The binder covers a surface made of two helices, neighbouring strands and a loop on a type II toxin-antitoxin system RelE/ParE family toxin from Sphingomonas. The surface mixes exposed hydrophobic side chains with charged and polar ones.

Target sequence: MAEYRLTPRAQRDLDGVFDYTVARWGVAQAMRYTDFIEAACADAAEAPQQAQGCANIRPGYRRRSVEQHVVYFRPTSYGIAVIRILHQRMDATRHL

Starting minibinder, 74 residues: MDFLEKAKEALKYFKENRKKGKVSEKDLTEPYKLFRSIVYEARWSKGNDDDDDDDDEEYKESIKEKKKELLKLI

Predicted structure:
């Protein structure tokens, strides 16, 4: 099975999403929301080249929207490396 | 890795038993964050096989530390 692995920065991004969601909607919703993000990462790892490219931001990076966030990643030999998980309203050029 | 698989199983157990009402919501917050941190860090360390052994040892030590914190919470 292809794998997804989060860079240290992406791990911090996901922790922030979890903490924010806990504060607003409780831990049950935070678990469900981060499960959605993890599922999107797993799906992207199975077919990385089918995801949208980010050529105008970073060549070789790809993106996948999930709920209110976008997962930015690059294909690897094992699947994908998740680089950032950013809110959909953030300017990716300033954060990649 | 046997530890990484055990961490994944523990996380699954908490998620499932939370759905069944066997653990309270507040009881899940810190263990859940710790379990996730252990799994993600272990996966990232596994994928850096081209790195120096020193980098690998740093990640292994971090996993040991998080495991110890997990035992305090469970």

All structures and outcomes here come from computation, and none has been measured in an experiment. The binder initially makes most of its contacts through its second helix. Residues of the toxin are marked "target", and all others belong to the binder.

## Variant 1: positions 18 and 36

What follows from R to Q at position 18 and R to E at position 36? R18 grazes target A28, while R36 hydrogen-bonds to target T34 and forms a salt bridge with target E38.

Predicted affinity is much lower, so the starting design remains the running best. No reliable bound arrangement emerges. Repulsion between E36 and target E38 is plausible, though neither mutation is tested alone.

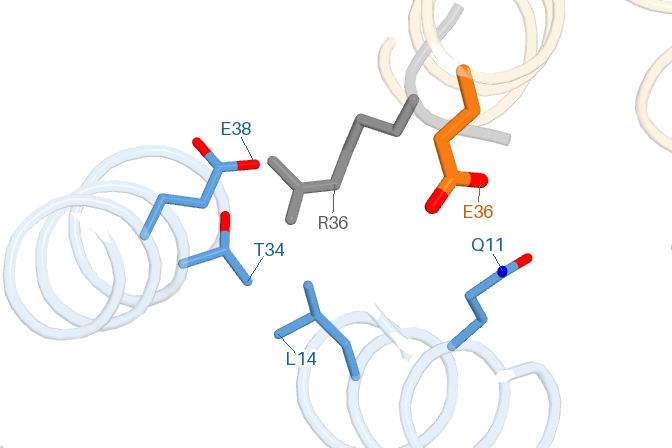
R to E at position 36, overlaid on the earlier pose near target T34 and E38, with the old side chain gray, the new orange and target residues blue. Dashes in these pictures mark polar contacts in a single prediction; only those that persist from model to model count as bonds in the text.

## Variant 2: position 18

How does R to Y at position 18 fare, replacing the first-helix arginine that grazes target A28?

Predicted affinity is higher, and Y18 joins the running best. It rests against target V27, A28 and M31, a hydrophobic patch that probably suits an aromatic ring better than a charge.

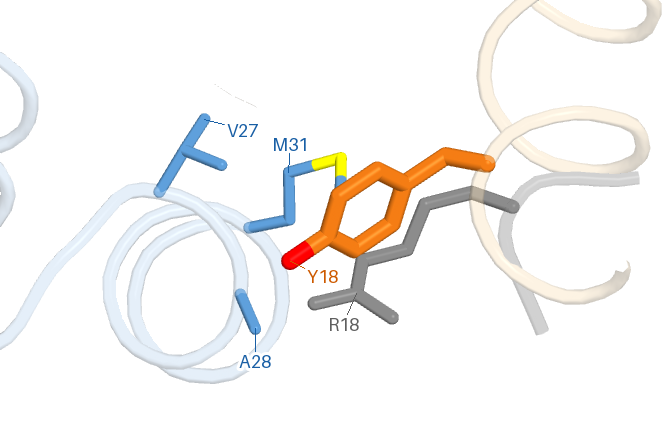
R to Y at position 18, with target V27, A28 and M31.

## Variant 3: positions 39 and 40

In the second helix, V39 has no steady contact, while Y40 touches target L6, Q11 and L14 and hydrogen-bonds to target Y4 and E38. What comes of V to K at position 39 with Y to N at position 40?

The pair gives higher predicted affinity and is carried forward. K39 forms a salt bridge with target E38, N40 still touches target L6 and Q11, and Y32 gains a hydrogen bond to target D35. The helix may settle better, but the credit cannot be divided.

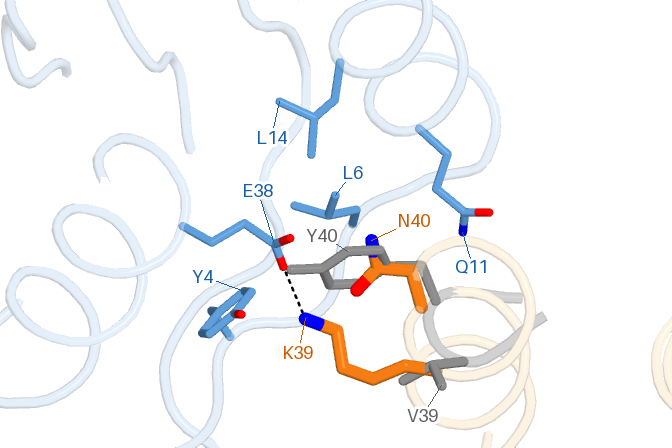
V to K at position 39 and Y to N at position 40, with target L6, Q11 and E38.

## Variant 4: positions 36 and 49

What about R to A at position 36 with D to E at position 49? R36 now touches target L14 and T34 and pairs with target D15. D49, in the loop after the second helix, brushes target S77.

Predicted affinity is far lower. E49 hydrogen-bonds to target S77, but A36 only skims target Q11. Losing arginine's reach and charge may contribute, as may the loop mutation.

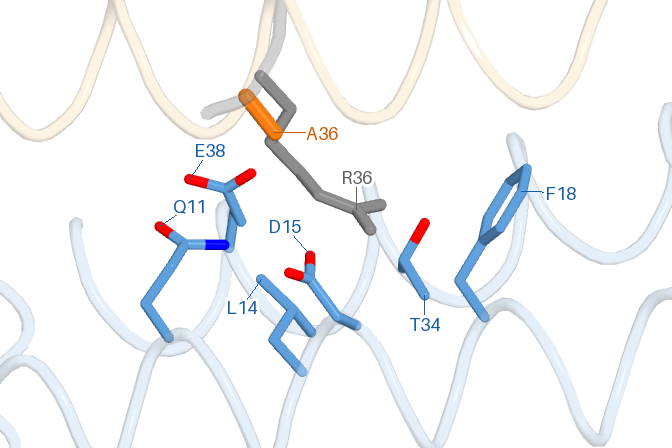
R to A at position 36, with target L14, D15 and T34.

## Variant 5: positions 37 and 49

S37, in the second helix, has no steady partner, and D49 brushes target S77. How does S to L at position 37 do alongside D to E at position 49?

This variant has lower predicted affinity. L37 meets target Q11 and E49 grazes target R5 and S77, while Y18, R36 and W44 lose contact with target V27, a hydrogen bond to target T34 and contact with target T7, respectively. Those losses may outweigh the gains.

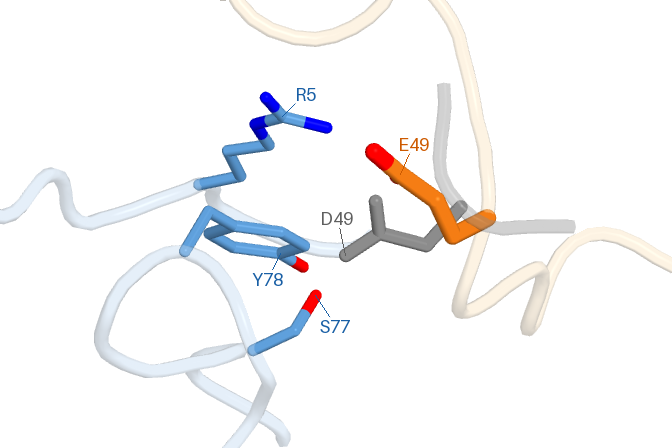
D to E at position 49, with target R5, S77 and Y78.

## Variant 6: positions 43 and 51

What happens with R to K at position 43 and D to L at position 51? R43, late in the second helix, hydrogen-bonds to target Y4, and loop residue D51 has no lasting contact.

Predicted affinity is higher, and both mutations stay. K43 bonds to the backbone of target Y4 and lies against target R5, while L51 grazes target P8. N40 and E41 gain hydrogen bonds to target Q11, perhaps outweighing the loss of K39's salt bridge.

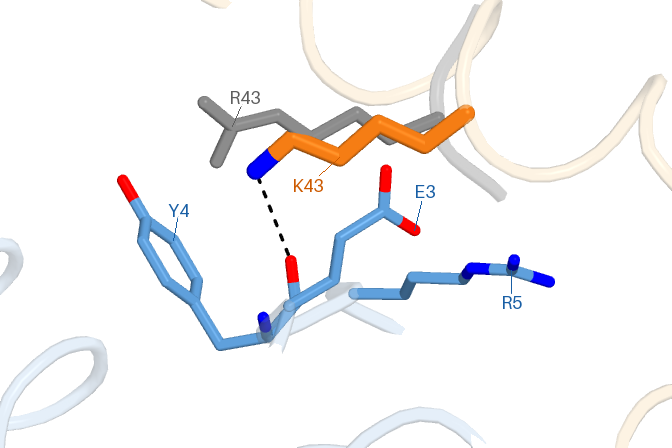
R to K at position 43, with target E3, Y4 and R5.

## Variant 7: positions 47 and 50

In the loop, G47 skims target R5, while D50 forms a salt bridge with target R74, hydrogen-bonds to target Y78 and touches target A81. What do G to N at position 47 and D to G at position 50 bring?

They bring higher predicted affinity and a new running best. N47's backbone bonds to target R5, G50 makes only glancing contacts, and D49 now engages target T76 and S77. Glycine's flexibility may let the loop reseat, although either mutation could be responsible.

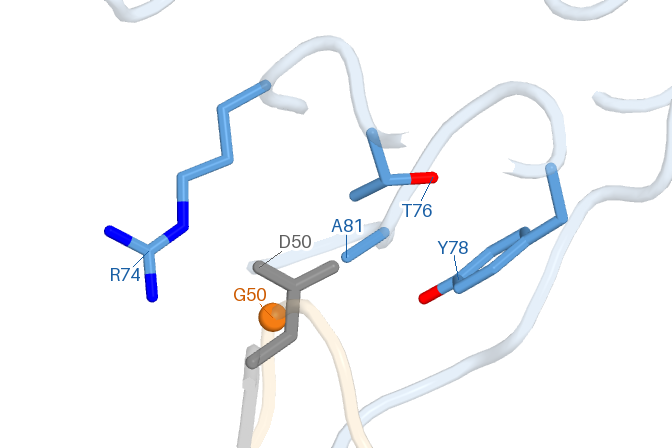
D to G at position 50, with target R74, T76, Y78 and A81.

## Variant 8: positions 29 and 44

How does the second helix take T to F at position 29 and W to D at position 44? T29 brushes target F18, V22 and V27. W44 lies along target R5, L6 and T7, bonding to the backbone of target L6.

Predicted affinity is much lower, and the binder cannot be placed with confidence. Losing tryptophan's broad ring, crowding at position 29, or both could explain it.

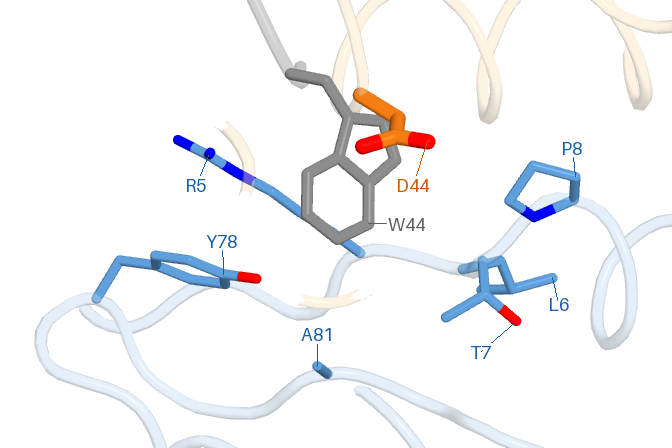
W to D at position 44, with target R5, L6 and T7.

## Variant 9: positions 49 and 73

D49 now touches target T76 and hydrogen-bonds to target S77 and Y78, while L73, in the third helix, has no steady target contact. What results from D to E at position 49 and L to M at position 73?

The result is far lower predicted affinity. E49 keeps target T76 and S77 but loses target Y78, and M73 stays off the interface. The longer acid may fit the loop poorly, though methionine could also matter.

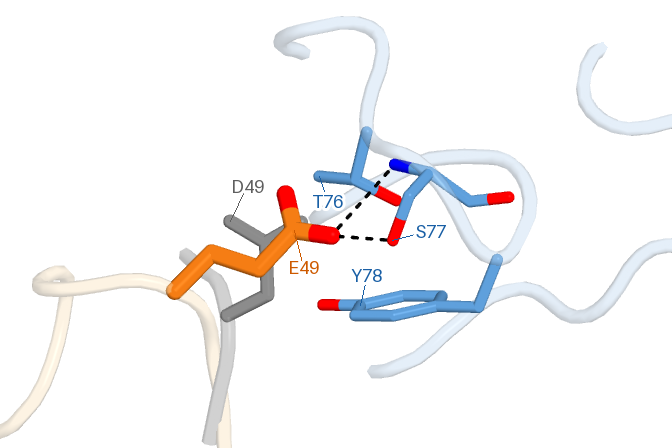
D to E at position 49, with target T76, S77 and Y78.

## Variant 10: positions 44 and 49

What if W to V at position 44 accompanies D to E at position 49? W44 covers target R5 through T7, and D49 holds target T76 through Y78.

Predicted affinity is again much lower. E49 preserves the loop contacts, but V44 reaches only target R5, and N40 and E41 lose their bonds to target Q11. Reduced packing is a likely contributor, without clearing E49.

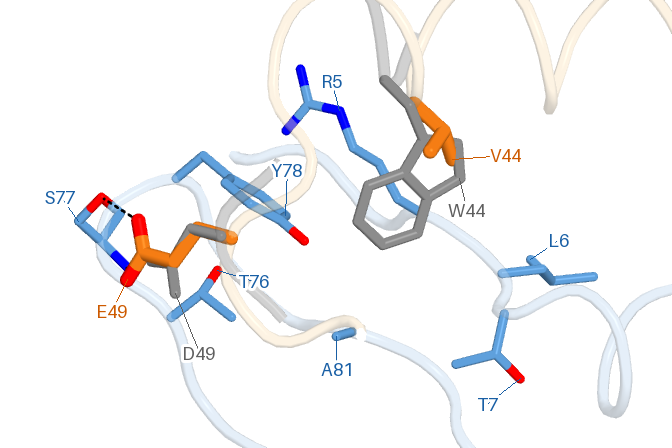
W to V at position 44 and D to E at position 49, with target R5, L6, S77 and Y78.

## Variant 11: position 51

Loop residue L51 now rests on target T7. What does L to Y at position 51 do?

It leaves predicted affinity lower. Y51 finds no steady contact, E41 leaves target Q11, and N47's backbone bond to target R5 disappears. The ring may be too bulky for leucine's place.

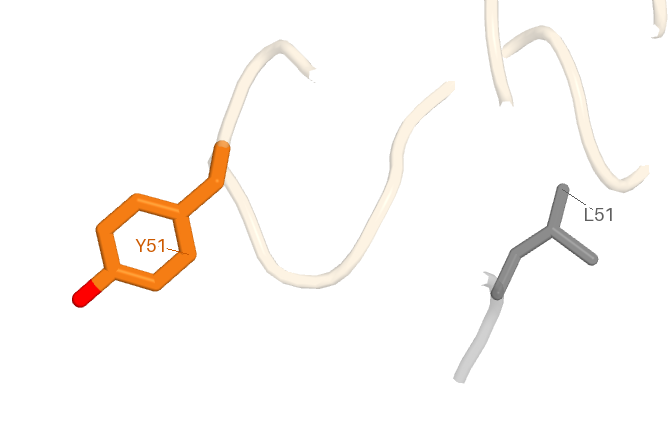
L to Y at position 51, with the old binder overlaid on the new pose and no target residue close enough to draw.

## Variant 12: position 49

How does D to E at position 49 fare alone, given aspartate's contacts with target T76, S77 and Y78?

This mutation suffices to make predicted affinity much lower. E49 keeps only target S77, and N40 loses target L6. Since the charge is unchanged, the extra length is the likely problem.

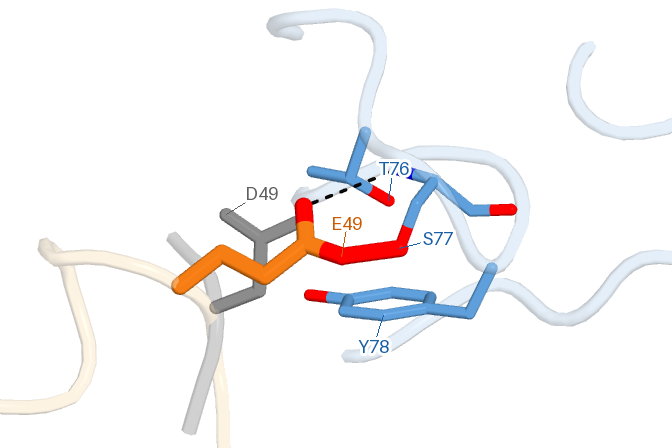
D to E at position 49, beside target T76, S77 and Y78.

## Variant 13: positions 15 and 51

K15, in the first helix, grazes target M31, and L51 sits against target T7. What follows K to Q at position 15 with L to I at position 51?

Predicted affinity ends up far lower. Q15 settles against target M31, but I51 trades target T7 for faint contacts with target T76, A81 and I83. Branching nearer the backbone may disturb the loop, though that effect is not isolated.

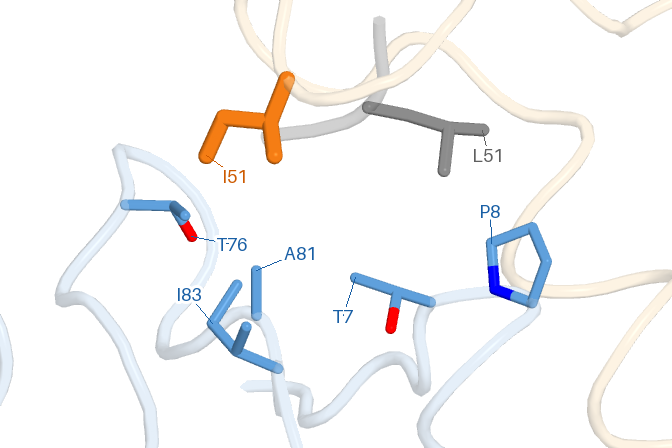
L to I at position 51, with target T7, T76, A81 and I83.

## Variant 14: position 44

What does W to V at position 44 do by itself, where tryptophan spans target R5, L6 and T7?

Predicted affinity is much lower. V44 touches only target R5, and the bonds from N40 and E41 to target Q11 vanish. Valine probably cannot replace the ring's broad surface or its hydrogen-bond donor.

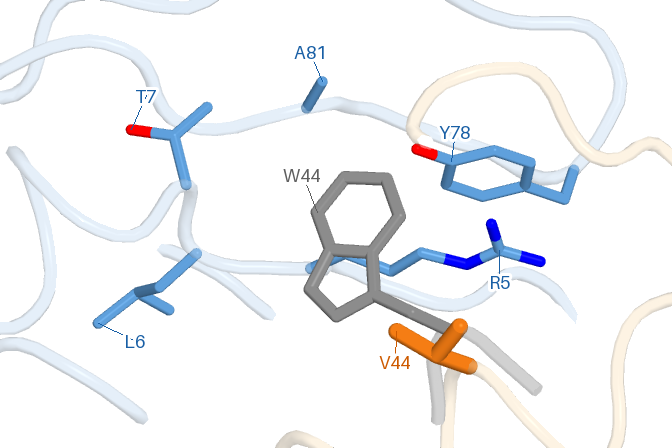
W to V at position 44, with target R5, L6 and T7.

## Variant 15: positions 15 and 41

What comes of K to L at position 15 and E to D at position 41? K15 skims target M31, and E41, in the second helix, hydrogen-bonds to target Q11.

Together they give far lower predicted affinity. L15 contacts target M31, but D41 has no steady partner, and N40 also loses its bond to target Q11. Aspartate may be too short, though the share of each mutation is unknown.

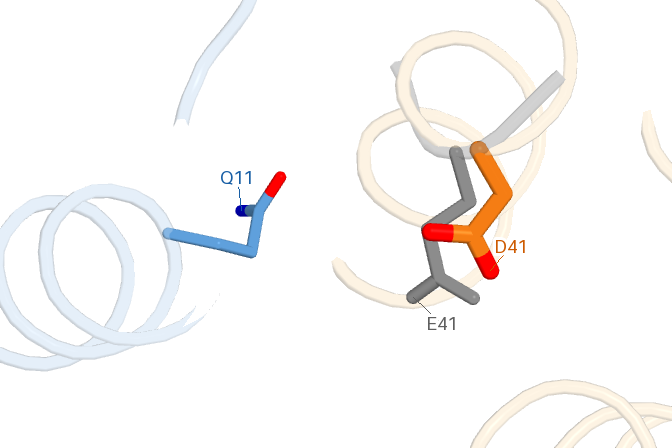
E to D at position 41, with target Q11.

## Variant 16: positions 18 and 58

Y18 leans on target V27, while E58, in the third helix, touches target P8 and forms a salt bridge with target R12. How do Y to F at position 18 and E to K at position 58 compare?

Predicted affinity is much lower than for the running best. The binder's F18 retains target V27, whereas K58 loses both partners. Charge reversal near target R12 seems the likelier cause, but is not tested separately.

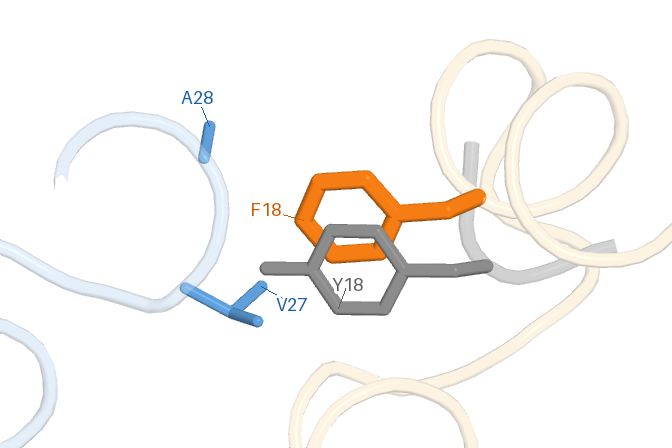
Y to F at position 18, with target V27 and A28.

## Variant 17: position 33

What is the effect of K to L at position 33? This second-helix lysine lies against target D15 and F18 and forms a salt bridge with target D19.

The variant's predicted affinity is far lower. L33 keeps only target F18, which suggests that this acid-flanked site needs a positive charge as well as hydrophobic contact.

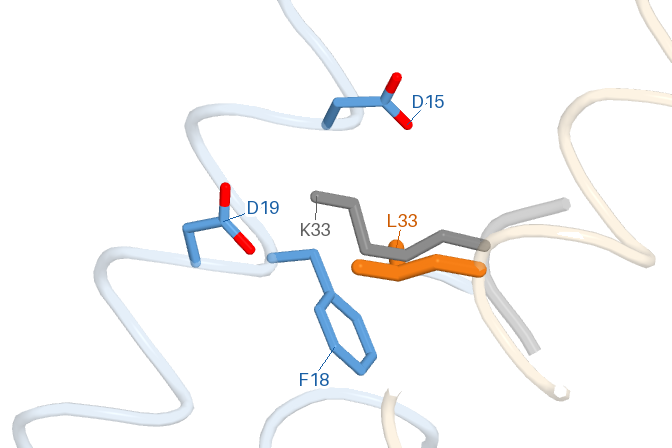
K to L at position 33, with target D15, F18 and D19.

## Variant 18: positions 37 and 44

S37 brushes target Q11 and D15, and W44 covers target R5 through T7. What happens with S to A at position 37 and W to R at position 44?

Predicted affinity comes out much lower. A37 grazes target Q11, while R44 touches target R5 and P8 but loses target L6 and T7. Arginine probably substitutes poorly for the rigid ring, although alanine may contribute.

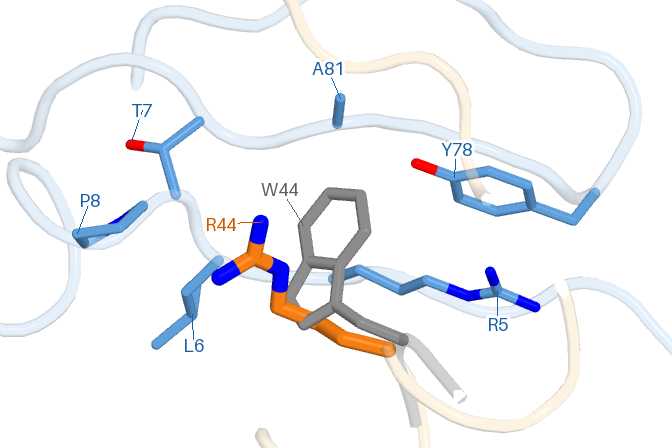
W to R at position 44, with target R5, L6, T7 and P8.

## Variant 19: position 14

F14, in the first helix, has no steady target contact. What does F to Y at position 14 change?

Predicted affinity is lower. Y14 also stays off the interface, while E25 gains contact with target G26 and N47 a hydrogen bond to target R5. The contacts do not explain this result.

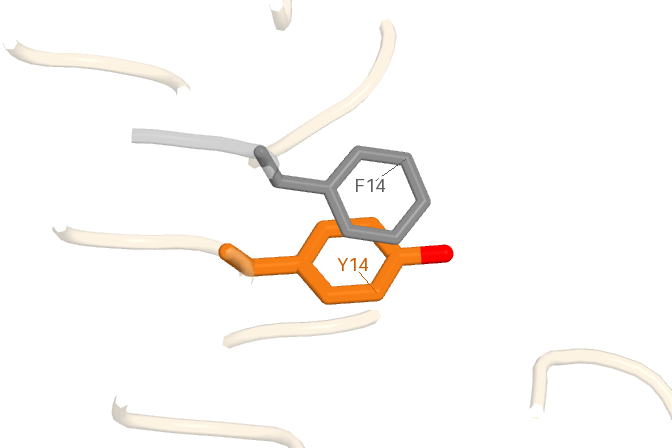
F to Y at position 14, with no target residue close enough to draw.

## What the predictions favor

Variant 7 is the overall best, with a confidently modelled interface and much higher predicted affinity than the start. Its mutations leave Y18, K39, N40, K43, N47, G50 and L51.

Final sequence: MDFLEKAKEALKYFKENYKKGKVSEKDLTEPYKLFRSIKNEAKWSKNNDGLDDDDDEEYKESIKEKKKELLKLI

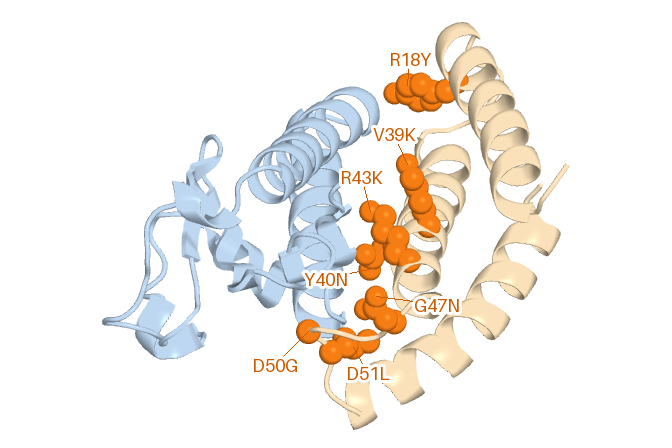
The final complex, with the target pale blue, the binder pale orange and side chains that differ from the start as orange spheres.

Along the target's helices, the predictions favor aromatic or hydrophobic side chains at binder positions 18, 28 and 32, covering target F18, V27 and M31. Long positive side chains suit positions 33 and 36, near the target's acids, while polar N40 and E41 hydrogen-bond to target Q11.

Along the target's first strand, they favor tryptophan at position 44, supported by backbone hydrogen bonds involving K43 and N47 and a salt bridge from K46 to target E3. The loop does best with a short acid at position 49 against target S77, glycine beside it and leucine at position 51. From the third helix, E58 pairs with target R12 and Y59 covers target T7 and P8.

The predictions argue against replacing W44, removing the positive charge at position 33, lengthening D49, or putting tyrosine at position 14 or 51. Paired mutations also caution against replacing R36, shortening E41 or reversing the charge of E58. Even a conservative swap can sharply lower predicted affinity on this surface.